The target is a type II toxin-antitoxin system mRNA interferase toxin of the RelE/StbE family, from the DPANN group.

Target sequence: MHGLIVEDAAERFLKKLDRHEQERVVAKLEDLQKNPRLGKPLVGNLAGLWELRVGSLRAIYKVVEQELVILVLDLDYRKRVFGRKWKKRKR

Starting nanobody, numbered sequentially along the chain: EVQLVESGGGLVQPGRSLTLSCAASGSLFRFGLYGWYRQAPGKQRELVAAITSAGTKYADSVKGRFTISRDNAKNSIYLQMNSLRPEDTALYYCARISRSADGRDYWGQGTQVTVSS

Co-folded model of the target and the binder:
């Protein structure tokens, strides 16, 4: 089982959710600890990162195999996540 | 933001025990990387112990003597220090450490531990 580290940006968003939505996200993150490949690998300029779907939300994460940890880097609604820092680029 | 407050330091004789506490606030706590660091006069700050939701890690110099633990209900991290030695004398800091390139580390003010006859 991998260690889970939720970084500041993702934690700030998670803290804004109501209790029901927080519980859904936490449950999904616990599933991710059991199976780091639960999400979808990203490609192109985002290669090396993964996305995890939780309803309308998306978490961006990275698996650090050498340390057996998962870094949850961001969490937001899909449009906002991919419309800013994690912008997908097409060629 | 995240605030960390250490307590439990003091002056103790060699061979005795001491428990340090760290209260964390402003964080969901459960999903953080927390650790105890120490700095003796004239030396660089060094990792003593670290803890995540999945495990712990220790500096070789303290393995078998020190134990890090957490209490999620109290948002607190502890360091149980047994068989204390004069070389354990240092200012001990609680920290929340970011593993991302643009993340921020958070540090407490430190609590002094002095091991002397």

All structures and outcomes here are computed predictions, not measurements, and real binding may differ.

What happens when S100A removes a hydroxyl from the binder's CDR3 loop?

The variant is predicted to bind more tightly and becomes the incumbent, the design on which further changes are made. Serine rests against target E7; alanine keeps that contact and adds a hydrogen bond to E7 through its backbone. The smaller side chain may let the loop settle into a better position.

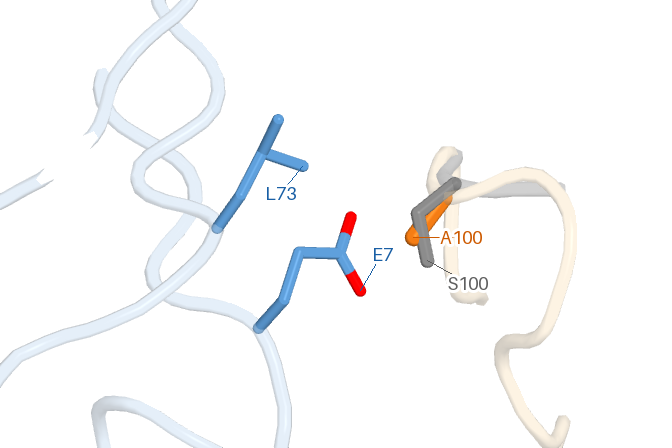
S100A near target E7 and L73, with the old side chain gray, the new one orange and target residues blue. Throughout, dashed lines are the polar contacts of just the one model drawn; the description keeps to bonds found in a majority of the models.

How does F31L, in CDR1, compare with the incumbent?

It is predicted to be neutral, and F31 stays. Both residues touch target V6 and V26 and form a backbone-to-backbone hydrogen bond with V6. Leucine loses contact with target L4, while binder L28 gains one with target Q22, which may compensate.

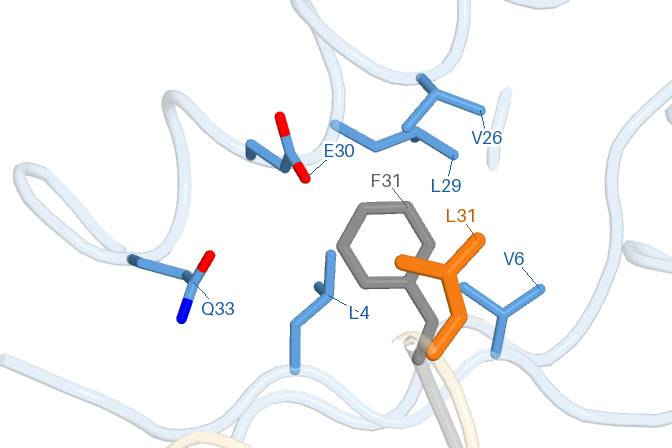
F31L among target L4, V6 and V26.

Does S53N, an exchange of polar residues in CDR2, make a difference?

The predicted effect is positive, and N53 joins A100 in the incumbent. Like serine, asparagine hydrogen-bonds to target Q33 and the backbone of target L4. The new contact is next door, between binder A54 and target M1, so the benefit may come from a small shift of the loop.

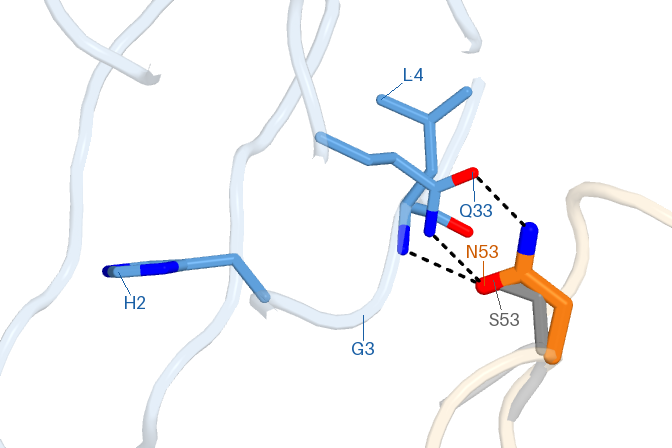
S53N beside target H2, G3, L4 and Q33.

What follows when R99V puts a short, branched side chain in CDR3?

The calculation strongly disfavors it. Valine keeps arginine's backbone hydrogen bond to target E7 and its contact with target L71, but loses the salt bridge to target E67. Leaving E67 without a replacement partner may be the cost, which a new contact between binder F31 and target L29 does not offset.

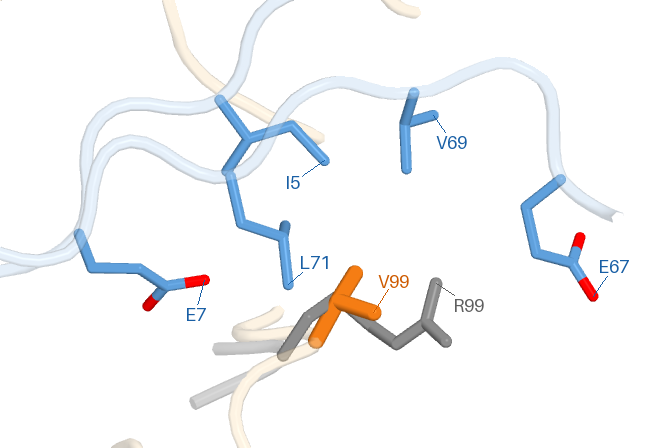
R99V with target E7, E67 and L71.

And what of R99L at the same position?

This change is predicted to be harmless but no improvement, so R99 remains. Leucine keeps the backbone bond to target E7 and lies against target I5, E67 and L71, while binder K57 takes over the salt bridge to E67. The broader packing and substitute charge plausibly explain why it fares better than valine.

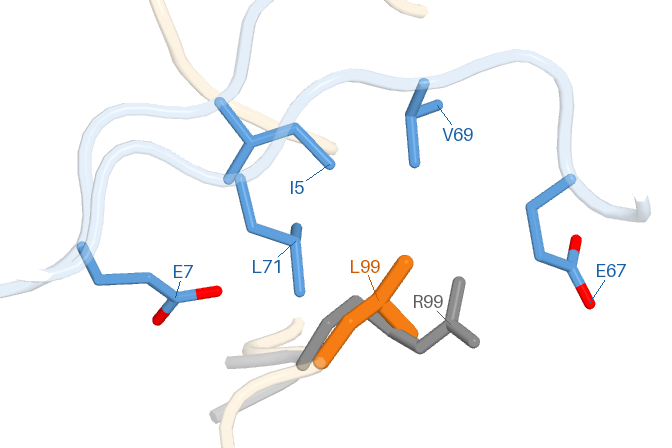
R99L with target I5, E7, E67 and L71.

How does the design respond to A54Y, which adds a ring to CDR2?

It is predicted to bind more weakly. Alanine touches only target M1, whereas tyrosine spreads over M1, H2 and G3. Elsewhere, binder S27 loses its hydrogen bond to target E11. Chain ends are often mobile, so covering more of this one may be worth little.

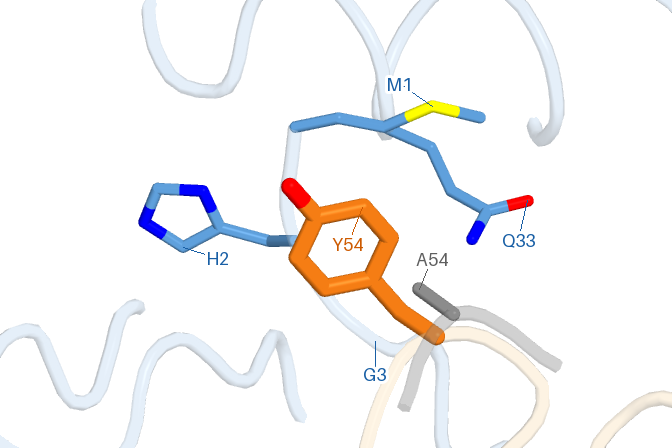
A54Y beside target M1, H2 and G3.

What do N53S, R99K and A100S do together?

Their predicted effect is strongly negative. Lysine keeps arginine's contacts, including the salt bridge to target E67, and S53 keeps the hydrogen bonds of N53. However, position 100 loses its backbone bond to target E7, and binder L28 and A54 part from target K15 and M1, respectively. Undoing two earlier gains probably contributes, and lysine's own effect cannot be separated.

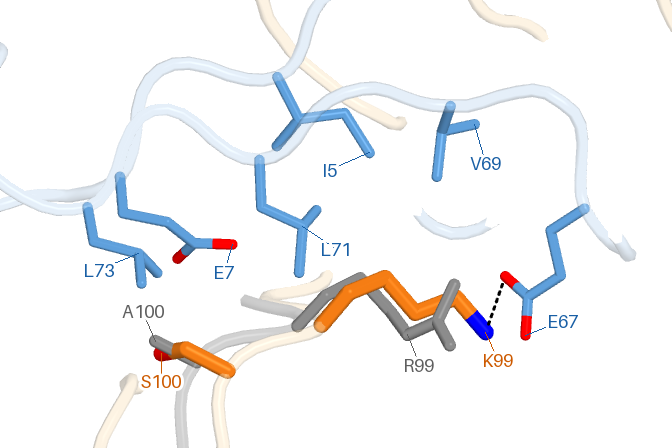
R99K and A100S near target E7, E67, L71 and L73.

What comes of trading charge for an aromatic ring with R96F in CDR3?

The change is predicted to be highly deleterious. Arginine hydrogen-bonds to the backbone of target V6 and forms salt bridges with target D8 and E11. The variant cannot be placed reliably on the target, so its contacts are unknown. Phenylalanine's side chain can make none of those bonds, which is a likely cause.

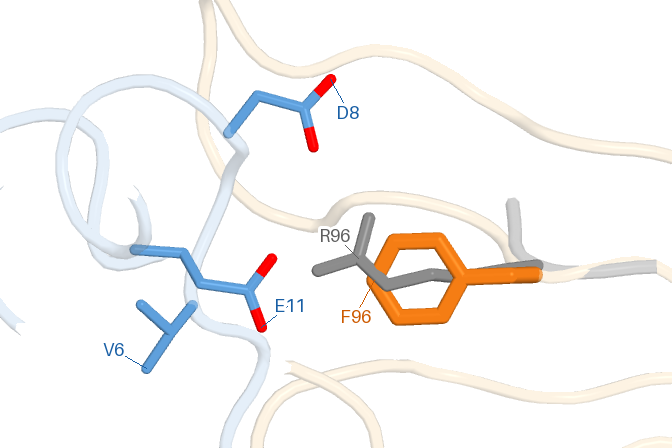
R96F laid onto the incumbent's pose, near target V6, D8 and E11.

How does a variant carrying R30N, F31V and N53S fare?

It is predicted to bind much more weakly. Binder N30 finds no stable partner in place of arginine's salt bridge to target E30. V31 still holds target V6 but no longer reaches L4 or V26. S53 keeps its hydrogen bonds, though binder A54 leaves target M1. Reduced hydrophobic packing may matter, but no single change can be blamed.

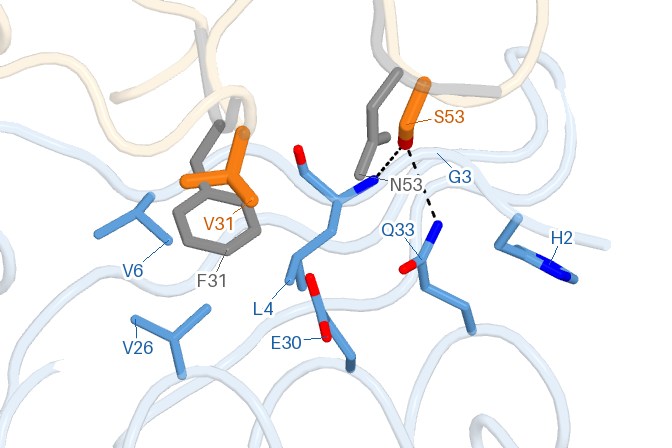
F31V and N53S with target L4, V6, V26 and Q33.

What if N53I and A54D in CDR2 are combined with R104A in CDR3?

The set is predicted to be very harmful, and no dependable bound arrangement emerges. In the incumbent, N53 bonds to target L4 and Q33, A54 touches target M1, and R104 only grazes target D8. Isoleucine cannot form side-chain hydrogen bonds, and the other changes make the binder more negative near a site with several acidic residues. Any of these could contribute.

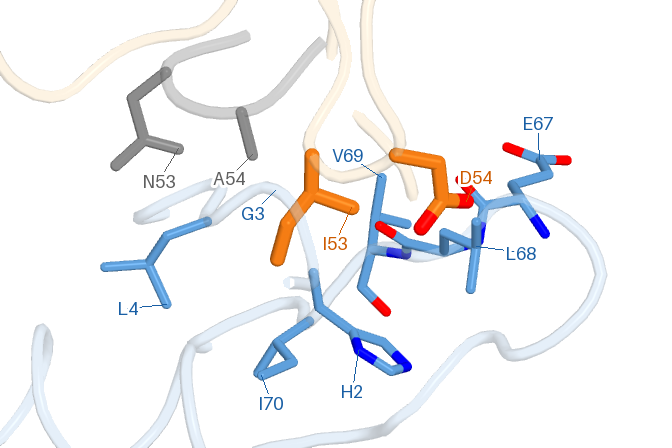
N53I and A54D laid onto the incumbent's pose, near target H2, G3, L4 and E67.

Where do S27K, F31V and A54R leave the design?

The calculation disfavors this variant. K27 loses serine's hydrogen bond to target E11 and gains no lasting contact, while V31 again gives up target L4 and V26. R54 reaches target H2 as well as M1, but binder L28 loses target K15. The losses in CDR1 seem to outweigh the added contact.

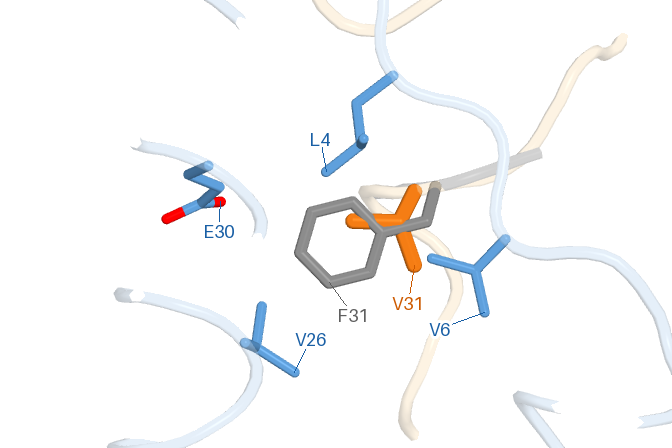
F31V facing target L4, V6 and V26.

What is the effect of enlarging a CDR1 side chain with L33Y?

Weaker binding is predicted. Leucine and tyrosine both sit against target I5, so the contacts do not explain the difference. A compact aliphatic side chain may simply fit there better.

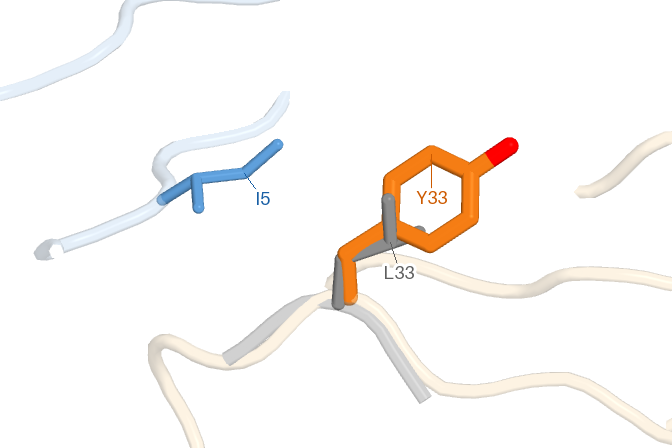
L33Y next to target I5.

How does position 99 take to an aromatic residue, R99Y?

The predicted effect is large and negative. Tyrosine retains the backbone bond to target E7, hydrogen-bonds to target E67 and contacts E67, V69 and L71. As with valine, though, the salt bridge disappears with no substitute, suggesting that a neutral hydrogen bond is not enough for E67.

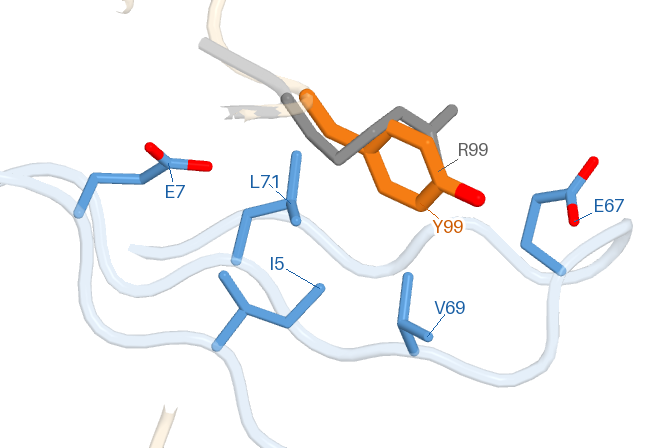
R99Y with target E7, E67, V69 and L71.

What results from L28F and R30Q in CDR1, together with T56A in CDR2?

The combination is predicted to be beneficial, and all three changes enter the incumbent. F28 keeps leucine's contacts with target L14 and K15, leaves E11 and reaches Q22 and V26, while binder F31 gains target L29. Q30 gives up the salt bridge to target E30 and only brushes L4 and V26. Position 56 has no steady contact before or after.

Hydrogen bonds from binder positions 27 and 28 to target E11, and from binder G26 to target K15, are lost, as is binder A54's contact with target M1. Fuller packing against the target's helices may outweigh all this, although no variant isolates F28.

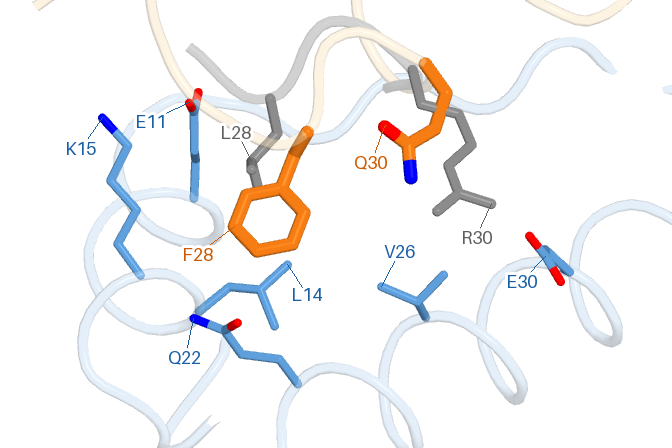
L28F and R30Q with target L14, K15, Q22, V26 and E30.

What does a positive charge do when introduced by L33K?

It is predicted to be very harmful. Lysine touches target I5 just as leucine does, so the contacts alone give no reason. A plausible one is the cost of drawing a charged group out of water beside a hydrophobic side chain.

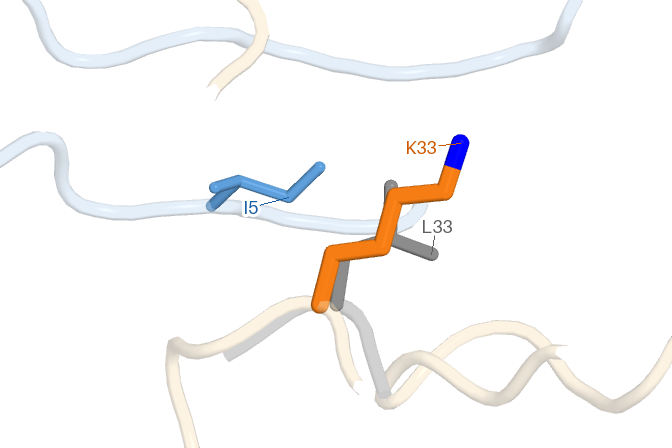
L33K next to target I5.

How do F28L, S98H and A100N compare with the incumbent?

Together they are strongly disfavored by the calculation. L28 touches target E11 and L14 but loses K15, Q22 and V26. H98 lies against target E7 and D8, with its hydrogen bond moved from E7 to D8. N100 keeps alanine's interactions with E7 and adds target L73. Lost helix packing may contribute, but the CDR3 changes could too.

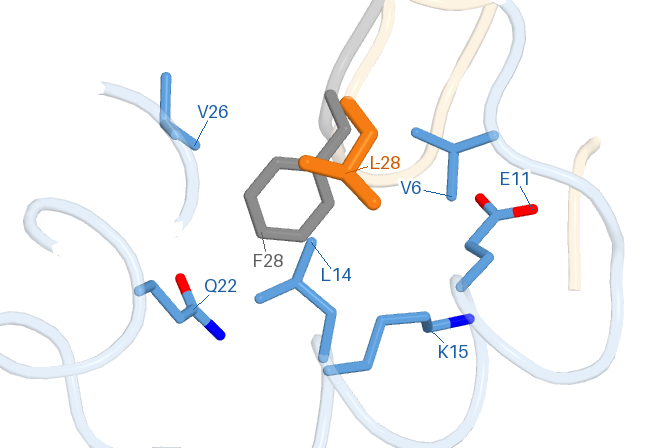
F28L with target E11, L14, K15, Q22 and V26.

The best design overall carries L28F, R30Q, S53N, T56A and S100A, and is predicted to bind much more tightly than the starting nanobody, with a confidently modelled interface.

Final sequence: EVQLVESGGGLVQPGRSLTLSCAASGSFFQFGLYGWYRQAPGKQRELVAAITNAGAKYADSVKGRFTISRDNAKNSIYLQMNSLRPEDTALYYCARISRAADGRDYWGQGTQVTVSS

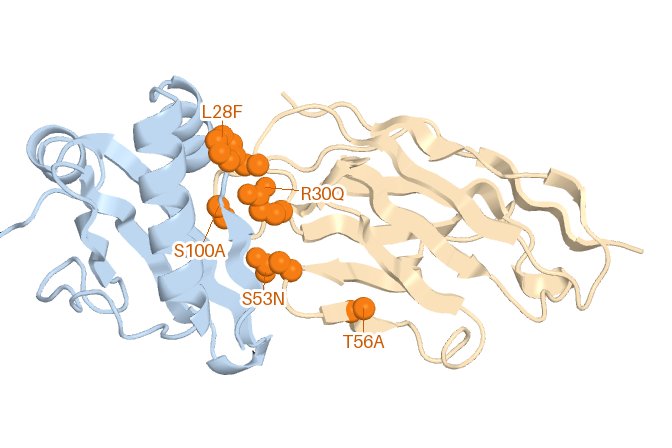
The final complex, with the target pale blue, the binder pale orange and side chains that differ from the start as orange spheres.

The predictions favor a binder that grips the target's L4 to E7 stretch and covers the neighboring helices. In CDR1, they favor large hydrophobic residues at 28 and 31, with phenylalanine at both in the best design and leucine tolerated at 31. Against target I5, leucine at binder position 33 does better than tyrosine or lysine. In CDR2, asparagine at 53 suits target Q33 and the L4 backbone, and alanine is preferred to tyrosine at 54.

CDR3 meets mostly acidic residues. The favored pattern pairs binder R96 with target E11 and the V6 backbone, binder S98 and a small A100 with target E7, and binder R99 with target E67. Leucine is tolerated at 99, apparently because binder K57 supplies the charge.

The predictions argue against phenylalanine at 96, valine or tyrosine at 99 and, less certainly, valine at 31, which appears only alongside other changes. Touching more of the target does not by itself improve predicted binding: the side chain's chemistry has to suit the surface it meets.